Student: The target is a glutaredoxin domain-containing protein from Saprolegniaceae.

Target sequence: MKKCIVLVSNQSFSAENKSNTSSLNALLDAKKIKRVEVDGSAEDMVDRRNTLFGISGVRGSYPQVFLVDEGETTPRFIGLFDAIQHMNEMNDLPTDIIEQNNILTFDAVFAGTSPRLDPP

Starting binder: QPMSASDRKILRKLIREAQYLARERQRNGSSPENDEQFRNTAKLVARWIRKYGSREGRRALRRVMSQAGEDFDFDDFDFDDDDDDDDD

Modelled complex:
Amino acid sequence: MKKCIVLVSNQSFSAENKSNTSSLNALLDAKKIKRVEVDGSAEDMVDRRNTLFGISGVRGSYPQVFLVDEGETTPRFIGLFDAIQHMNEMNDLPTDIIEQNNILTFDAVFAGTSPRLDPP
Amino acid sequence: QPMSASDRKILRKLIREAQYLARERQRNGSSPENDEQFRNTAKLVARWIRKYGSREGRRALRRVMSQAGEDFDFDDFDFDDDDDDDDD
């Protein structure tokens, strides 16, 4: 199964970052997406944060969404909240339009991002 | 002719897709791949506008093309409506 990672900053003073993080969490909860949060403001997360910034090419904007595909260890950058919201809006297009034009949709991108199985 | 409510929703979403691609091109820079994707999406939007004769859609597409930059020429899209000679 795919693993979802969300880079956040709990100590951000940006109203936009806080609002987008709240909206992203509401969207992911509605879609029942399990995810791991990385708090980029946490002192012990500096190396993970910097690695994620290197992957996305984006610094100082939060939240940032990544997926780790099954069998992979390196996250790939999916987008900021505006990209996730856009992909969700595209779900409602007719399937033939989506397929003929290779339109990215939330359901296709996040397919297989289900609850992790706990160890036995 | 007037569009149905369903077709209007589809056109609006296709315009949003084109807007998204234009912003991604500005953010990530131009490449042959993202230019082609944007052009194909803009052509799709133009076909829908031509099919339904939407003046609102024509104005929206013009704004998207302007946002995408000077590499894309709105006049390359032939519209069959009586407004085909509009050179904004």

Tutor: Every structure and outcome here is a computed prediction, with no binding measurements behind it.

Student: Do p.Leu14Met and p.Trp48Ile together give better affinity than the starting binder has?

Tutor: No, predicted affinity is poorer, so the start remains the working design. On the binder's first helix, Met14 keeps leucine's contact with target Leu93 and adds Ile103. On its second, Ile48 loses tryptophan's contact with target Ile97. That loss may outweigh the gains, which include a salt bridge from binder Arg23 to target Asp82, but neither substitution is isolated.

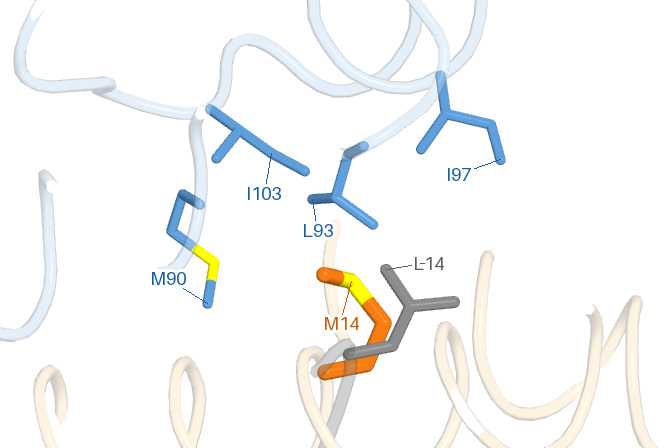
p.Leu14Met near target Leu93 and Ile103, with the old side chain gray, the new one orange and target residues blue. Each close-up shows one of several predicted models, with close polar atoms joined by dashes; the text follows the consensus of the predictions, so the two can differ.

Student: Is p.Lys13Phe deleterious to binding?

Tutor: Yes, severely so in the prediction, with no reliable placement on the target. Lys13, in the first helix, lies against target Met90, Asp92 and Leu93, forms a salt bridge with Asp92 and hydrogen-bonds to the Glu89 backbone. A rigid aromatic ring may fit that space badly.

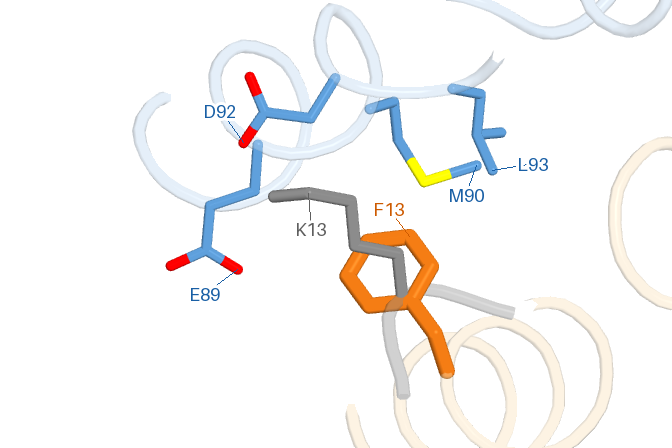
p.Lys13Phe with target Glu89, Met90, Asp92 and Leu93.

Student: What is the expected outcome of p.Ile10Ser with p.Phe79Leu?

Tutor: Probably much diminished binding, and the pose becomes uncertain. First-helix Ile10 rests on target Pro94, while Phe79, in a binder loop, has no lasting target contact. Small, polar serine may give up useful nonpolar packing, though the loop change could also matter.

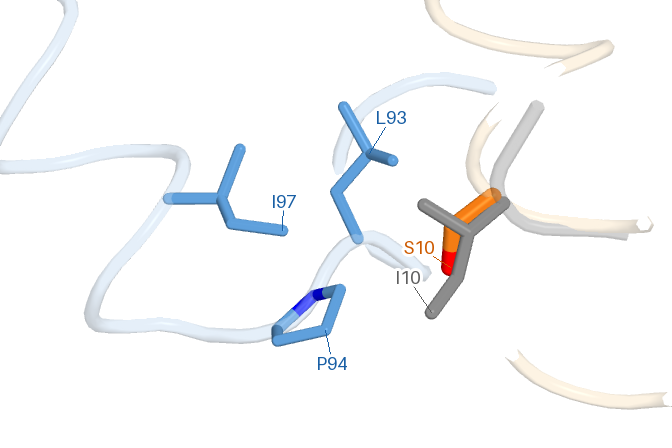
p.Ile10Ser with target Leu93, Pro94 and Ile97.

Student: Describe how the p.Tyr20Leu variant binds compared with the working design.

Tutor: It is predicted to bind far more weakly, without a trustworthy pose. Tyr20, further along the first helix, covers target Ala83 and His86. Leucine probably cannot replace that broad, flat surface.

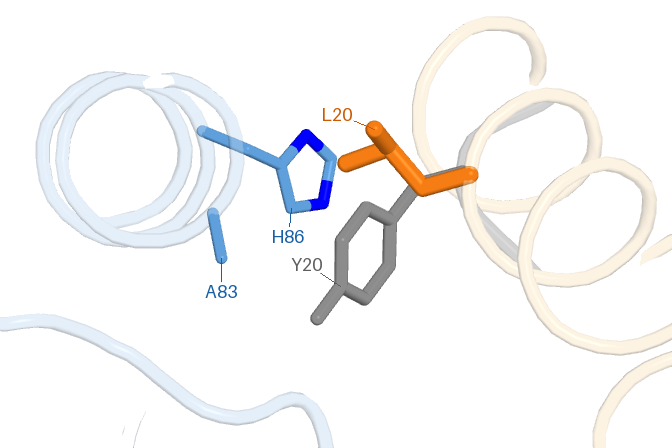
p.Tyr20Leu laid onto the earlier design's pose, with target Ala83 and His86.

Student: Before I order p.Leu14Phe with p.Leu44Ile, do they hurt binding?

Tutor: Yes, predicted binding suffers badly, and no clear arrangement emerges. Binder Leu14 touches target Leu93, and Leu44, in the second helix, touches target Asn101. Both replacements stay hydrophobic, so shape may be the trouble at either position.

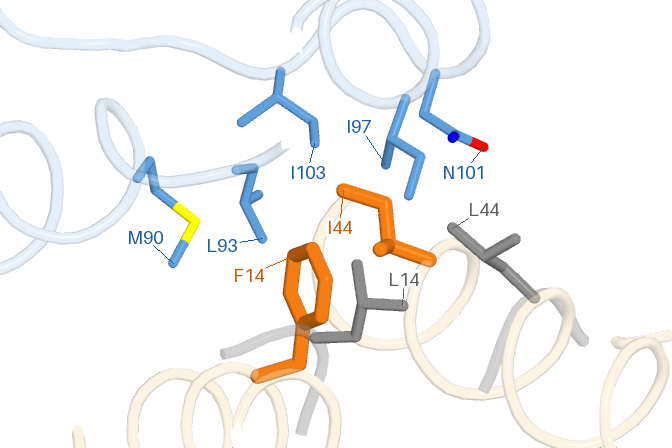
p.Leu14Phe and p.Leu44Ile with target Leu93, Ile97, Asn101 and Ile103.

Student: Can you tell me how binding shifts, if at all, with p.Glu17Ile?

Tutor: It shifts sharply downward in the prediction, leaving the pose in doubt. First-helix Glu17 hydrogen-bonds to target His86. Isoleucine's side chain cannot do that, which may contribute.

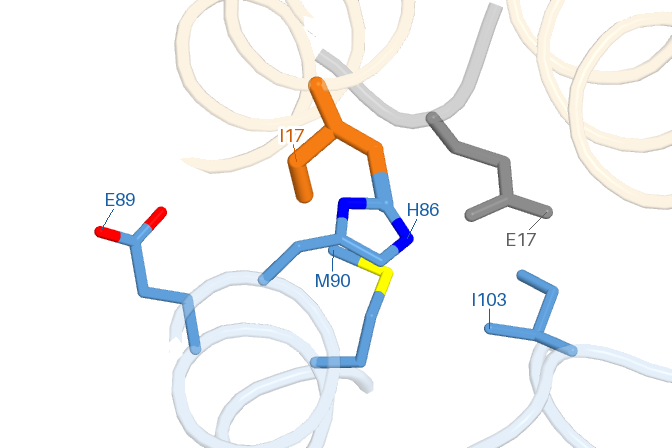
p.Glu17Ile with target His86, Glu89, Met90 and Ile103.

Student: Does p.Leu14Phe alone give better affinity than the working design has?

Tutor: No, far poorer predicted affinity, again without a dependable pose. The ring may be too bulky where leucine meets target Leu93. This substitution is enough to account for the earlier pair's result, so the effect of p.Leu44Ile remains unknown.

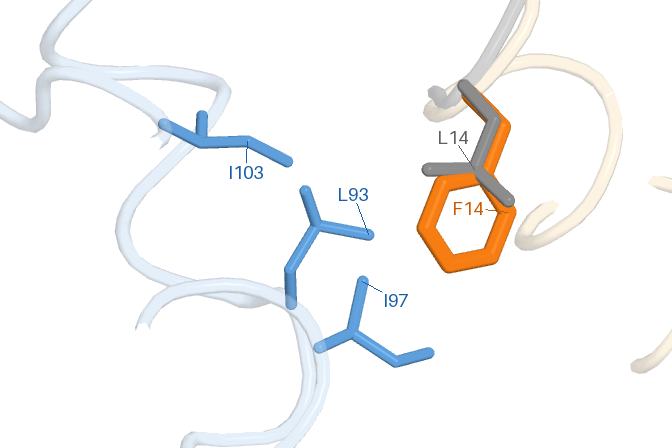
p.Leu14Phe laid onto the earlier design's pose, with target Leu93, Ile97 and Ile103.

Student: Is p.Arg16Tyr deleterious?

Tutor: Yes, it is predicted to be strongly deleterious, and the binder finds no convincing position. Arg16, in the first helix, forms a salt bridge with target Glu89. Uncharged tyrosine cannot, suggesting that the pairing matters.

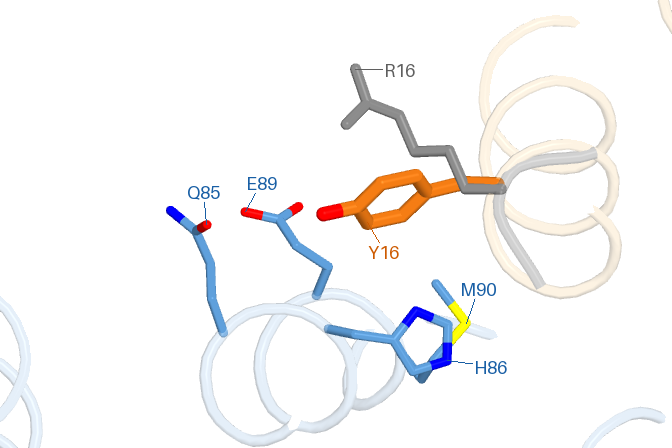
p.Arg16Tyr with target Gln85, His86, Glu89 and Met90.

Student: What should I expect from p.Gln37His?

Tutor: Probably improved binding, and this becomes the working design. Gln37, in the second helix, has no consistent target contact, whereas histidine's ring settles against target Asn102, which may explain the gain. Meanwhile, binder Lys13 loses its packing and salt bridge with target Asp92, so that pairing seems dispensable.

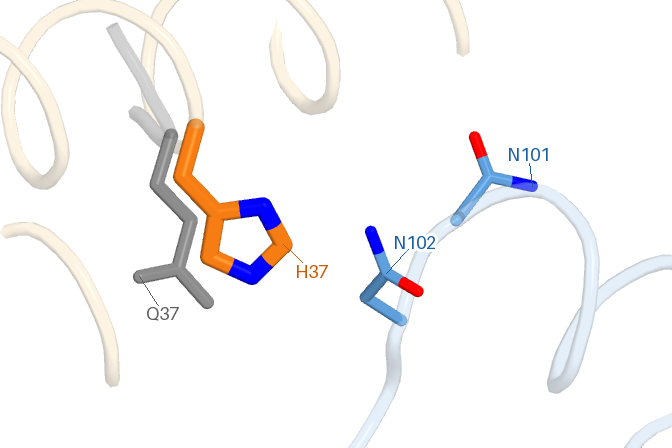
p.Gln37His with target Asn101 and Asn102.

Student: How does the p.Lys13Leu variant compare with this working design?

Tutor: It is predicted to bind more tightly, and is carried forward. Leucine gives up the hydrogen bond to the target's Glu89 backbone but packs against Met90, Asp92 and Leu93. It plausibly suits the nonpolar methionine and leucine without phenylalanine's bulk. Binder Lys9 now supplies a salt bridge to target Asp92, and binder Glu17 gains contact with target Met90.

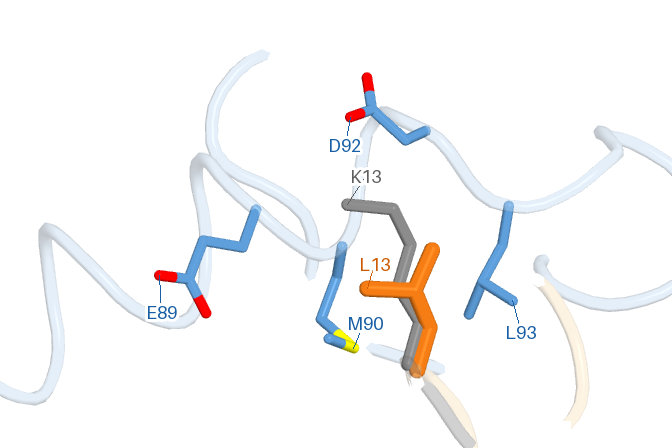
p.Lys13Leu with target Glu89, Met90, Asp92 and Leu93.

Student: Before I order p.Arg16Tyr with p.Glu17Asp, will binding suffer?

Tutor: Yes, heavily, by prediction. Tyr16 lies against target His86, Glu89 and Met90 but loses the salt bridge. Asp17 keeps the His86 hydrogen bond and Met90 contact, and adds packing against His86. The tyrosine is a suspect, having fared badly alone in the starting binder, but aspartate's share is unknown.

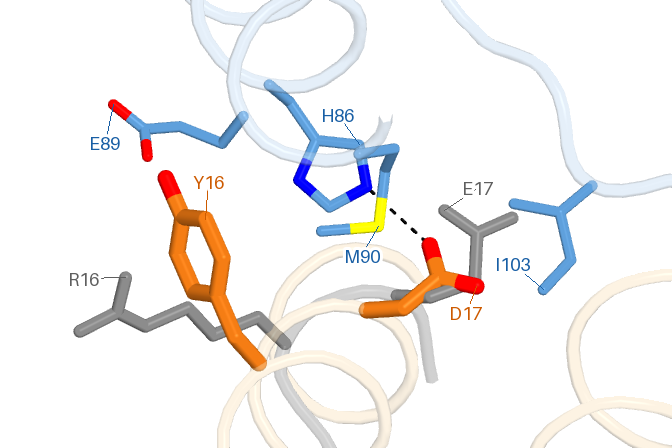
p.Arg16Tyr and p.Glu17Asp with target His86, Glu89, Met90 and Ile103.

Student: How does binding shift, if at all, with p.Asp78Gly?

Tutor: It shows no real predicted shift, so the working design stays. Neither aspartate nor glycine at this binder loop position keeps in touch with the target, which fits the result.

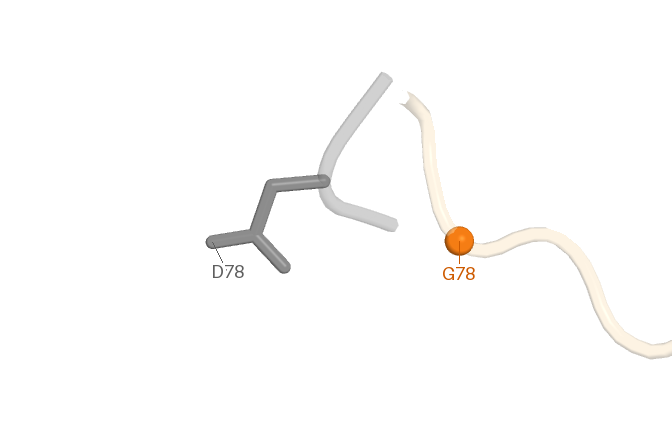
p.Asp78Gly with the old binder laid onto the new pose and no target residue close enough to draw.

Student: Do p.Ile10Leu and p.Leu13Arg give better affinity?

Tutor: No, predicted affinity is much poorer, and the placement is unreliable. Binder Ile10 meets target Pro94, and binder Leu13 meets target Met90, Asp92 and Leu93. Altered branching or arginine's large charged head could disturb this patch. Charge alone is an unlikely explanation, since lysine is tolerated at 13.

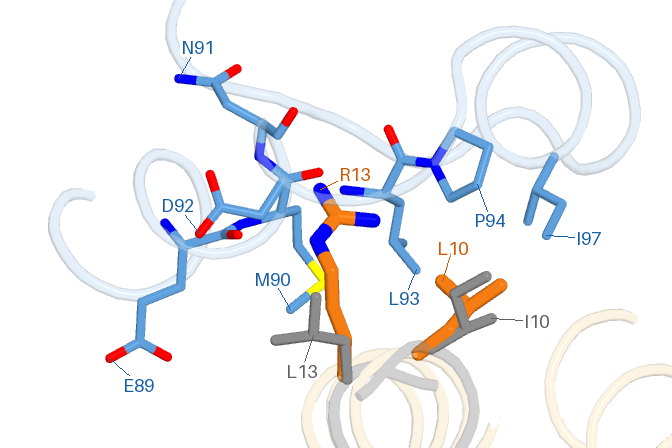
p.Ile10Leu and p.Leu13Arg laid onto the earlier design's pose, with target Met90, Asp92, Leu93 and Pro94.

Student: Is the pair p.Leu13Ile and p.Tyr20Gln deleterious?

Tutor: Yes, markedly so in the prediction, with no credible pose. Glutamine removes the ring covering target Ala83 and His86, echoing the earlier loss of Tyr20. Isoleucine branches nearer the backbone than leucine and might fit target Met90 and Leu93 less well, but the two effects cannot be separated.

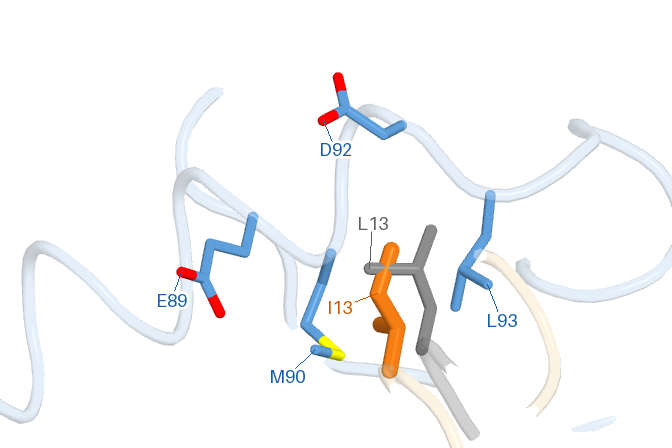
p.Leu13Ile with target Glu89, Met90, Asp92 and Leu93.

Student: What is the expected outcome of p.Leu13His with p.Trp48Met?

Tutor: Probably greatly diminished binding. His13 retains leucine's contacts, adds target Glu89 and hydrogen-bonds to target Asp92, while Met48 loses the contact with target Ile97. Both designs replacing Trp48 lose that contact and fare worse, but each has another substitution. Here, a polar ring beside target Met90 and Leu93 could also be costly.

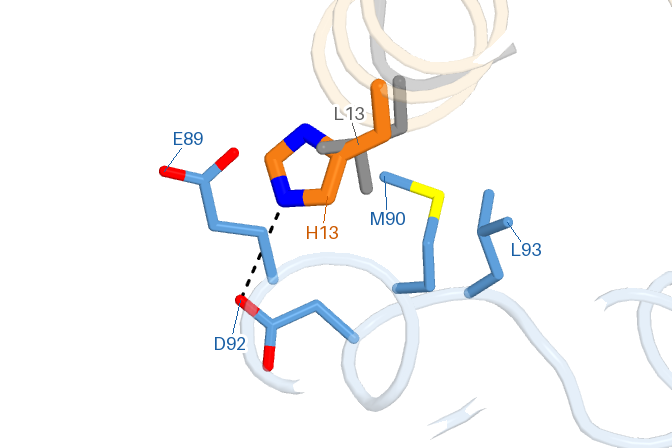
p.Leu13His with target Glu89, Met90, Asp92 and Leu93.

Student: Describe how the p.Arg27Lys variant binds.

Tutor: It is predicted to bind about as well as the working design, which keeps its arginine. Either side chain reaches from the first helix to form a salt bridge with target Asp82, so either positive group seems to serve.

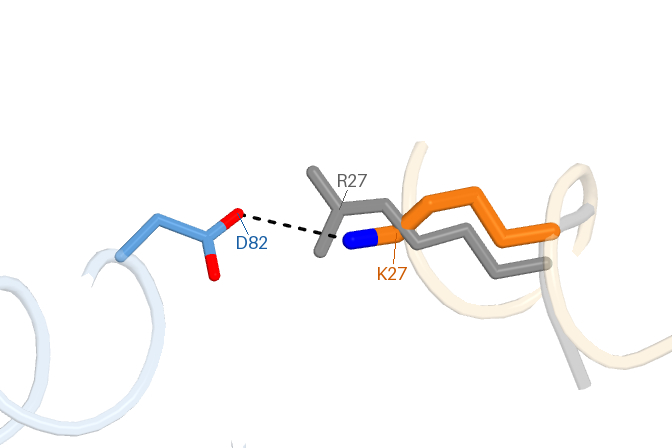
p.Arg27Lys with target Asp82.

Student: Before I order p.Glu17Asn, does it hurt binding?

Tutor: Yes, predicted binding suffers. Asparagine keeps glutamate's hydrogen bond to target His86 and its contact with Met90, and adds packing against His86, so the contacts do not explain the decline. The hydrogen bond alone is apparently not enough.

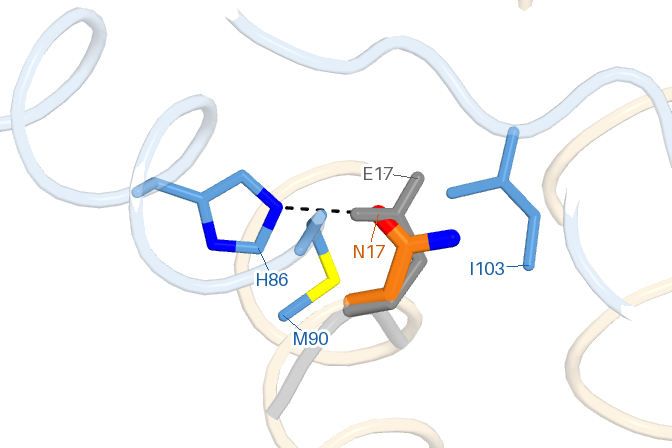
p.Glu17Asn with target His86, Met90 and Ile103.

Student: Could you tell me how binding shifts with p.Glu17His and p.Thr41Ile?

Tutor: It shifts upward in the prediction, and both are kept. His17 preserves the hydrogen bond to target His86 and packs against His86, Met90 and Ile103. In the second helix, Thr41 has no stable target contact, but Ile41 also reaches target Ile103. Covering that hydrophobic residue from both helices may help, though neither substitution can be credited alone.

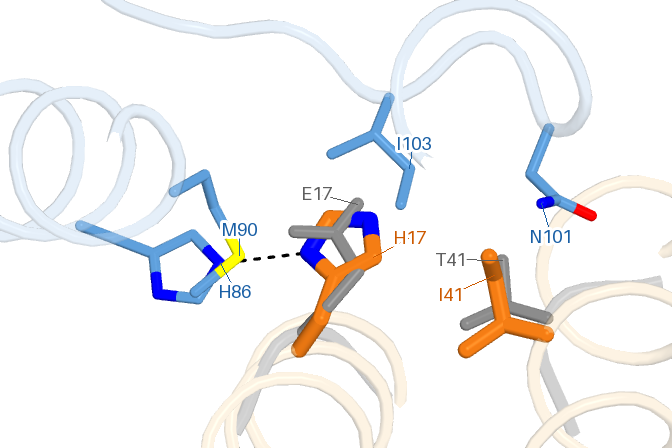
p.Glu17His and p.Thr41Ile with target His86, Met90, Asn101 and Ile103.

Student: Which design is best overall?

Tutor: This last one, carrying p.Lys13Leu, p.Glu17His, p.Gln37His and p.Thr41Ile. It is predicted to bind far better than the start, with a confidently modelled interface.

Final binder: QPMSASDRKILRLLIRHAQYLARERQRNGSSPENDEHFRNIAKLVARWIRKYGSREGRRALRRVMSQAGEDFDFDDFDFDDDDDDDDD

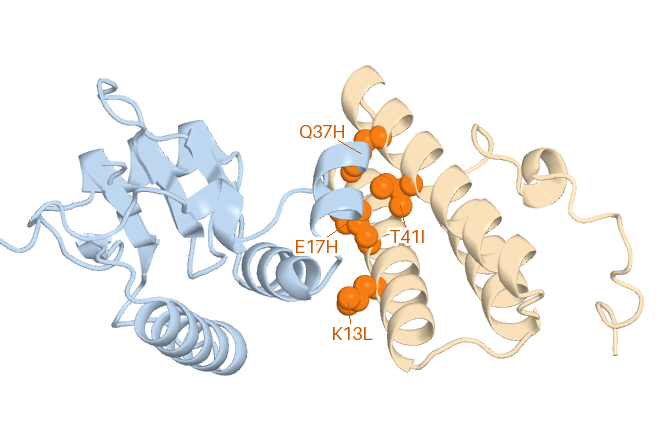
The final complex, with the target pale blue, the binder pale orange and side chains differing from the start as orange spheres.

Student: So what does this target want from a binder?

Tutor: The predictions favor closely fitted nonpolar side chains on the first helix: Ile10 against target Pro94, Leu13 against Met90 and Leu93, and Leu14 against Leu93. Alongside them, they favor Tyr20's ring over target Ala83 and His86, and His17, which both hydrogen-bonds and packs, together with Ile41 at target Ile103.

Positive side chains suit the target's acidic residues: binder Lys9 for Asp92, Arg16 for Glu89, and arginine or lysine at 27 for Asp82. Binder Glu24 also lies near Asp82, a possible repulsion that remains untested.

On the second helix, Leu44 meets target Asn101. His37 helps when introduced and designs replacing Trp48 fare worse, yet neither holds a steady contact in the final complex, so their roles are less certain.

The predictions argue against phenylalanine at binder positions 13 or 14, tyrosine at 16, isoleucine or asparagine at 17, and giving up the ring at 20. They also caution against judging by added contacts, since several designs gain some and still bind more weakly in the model.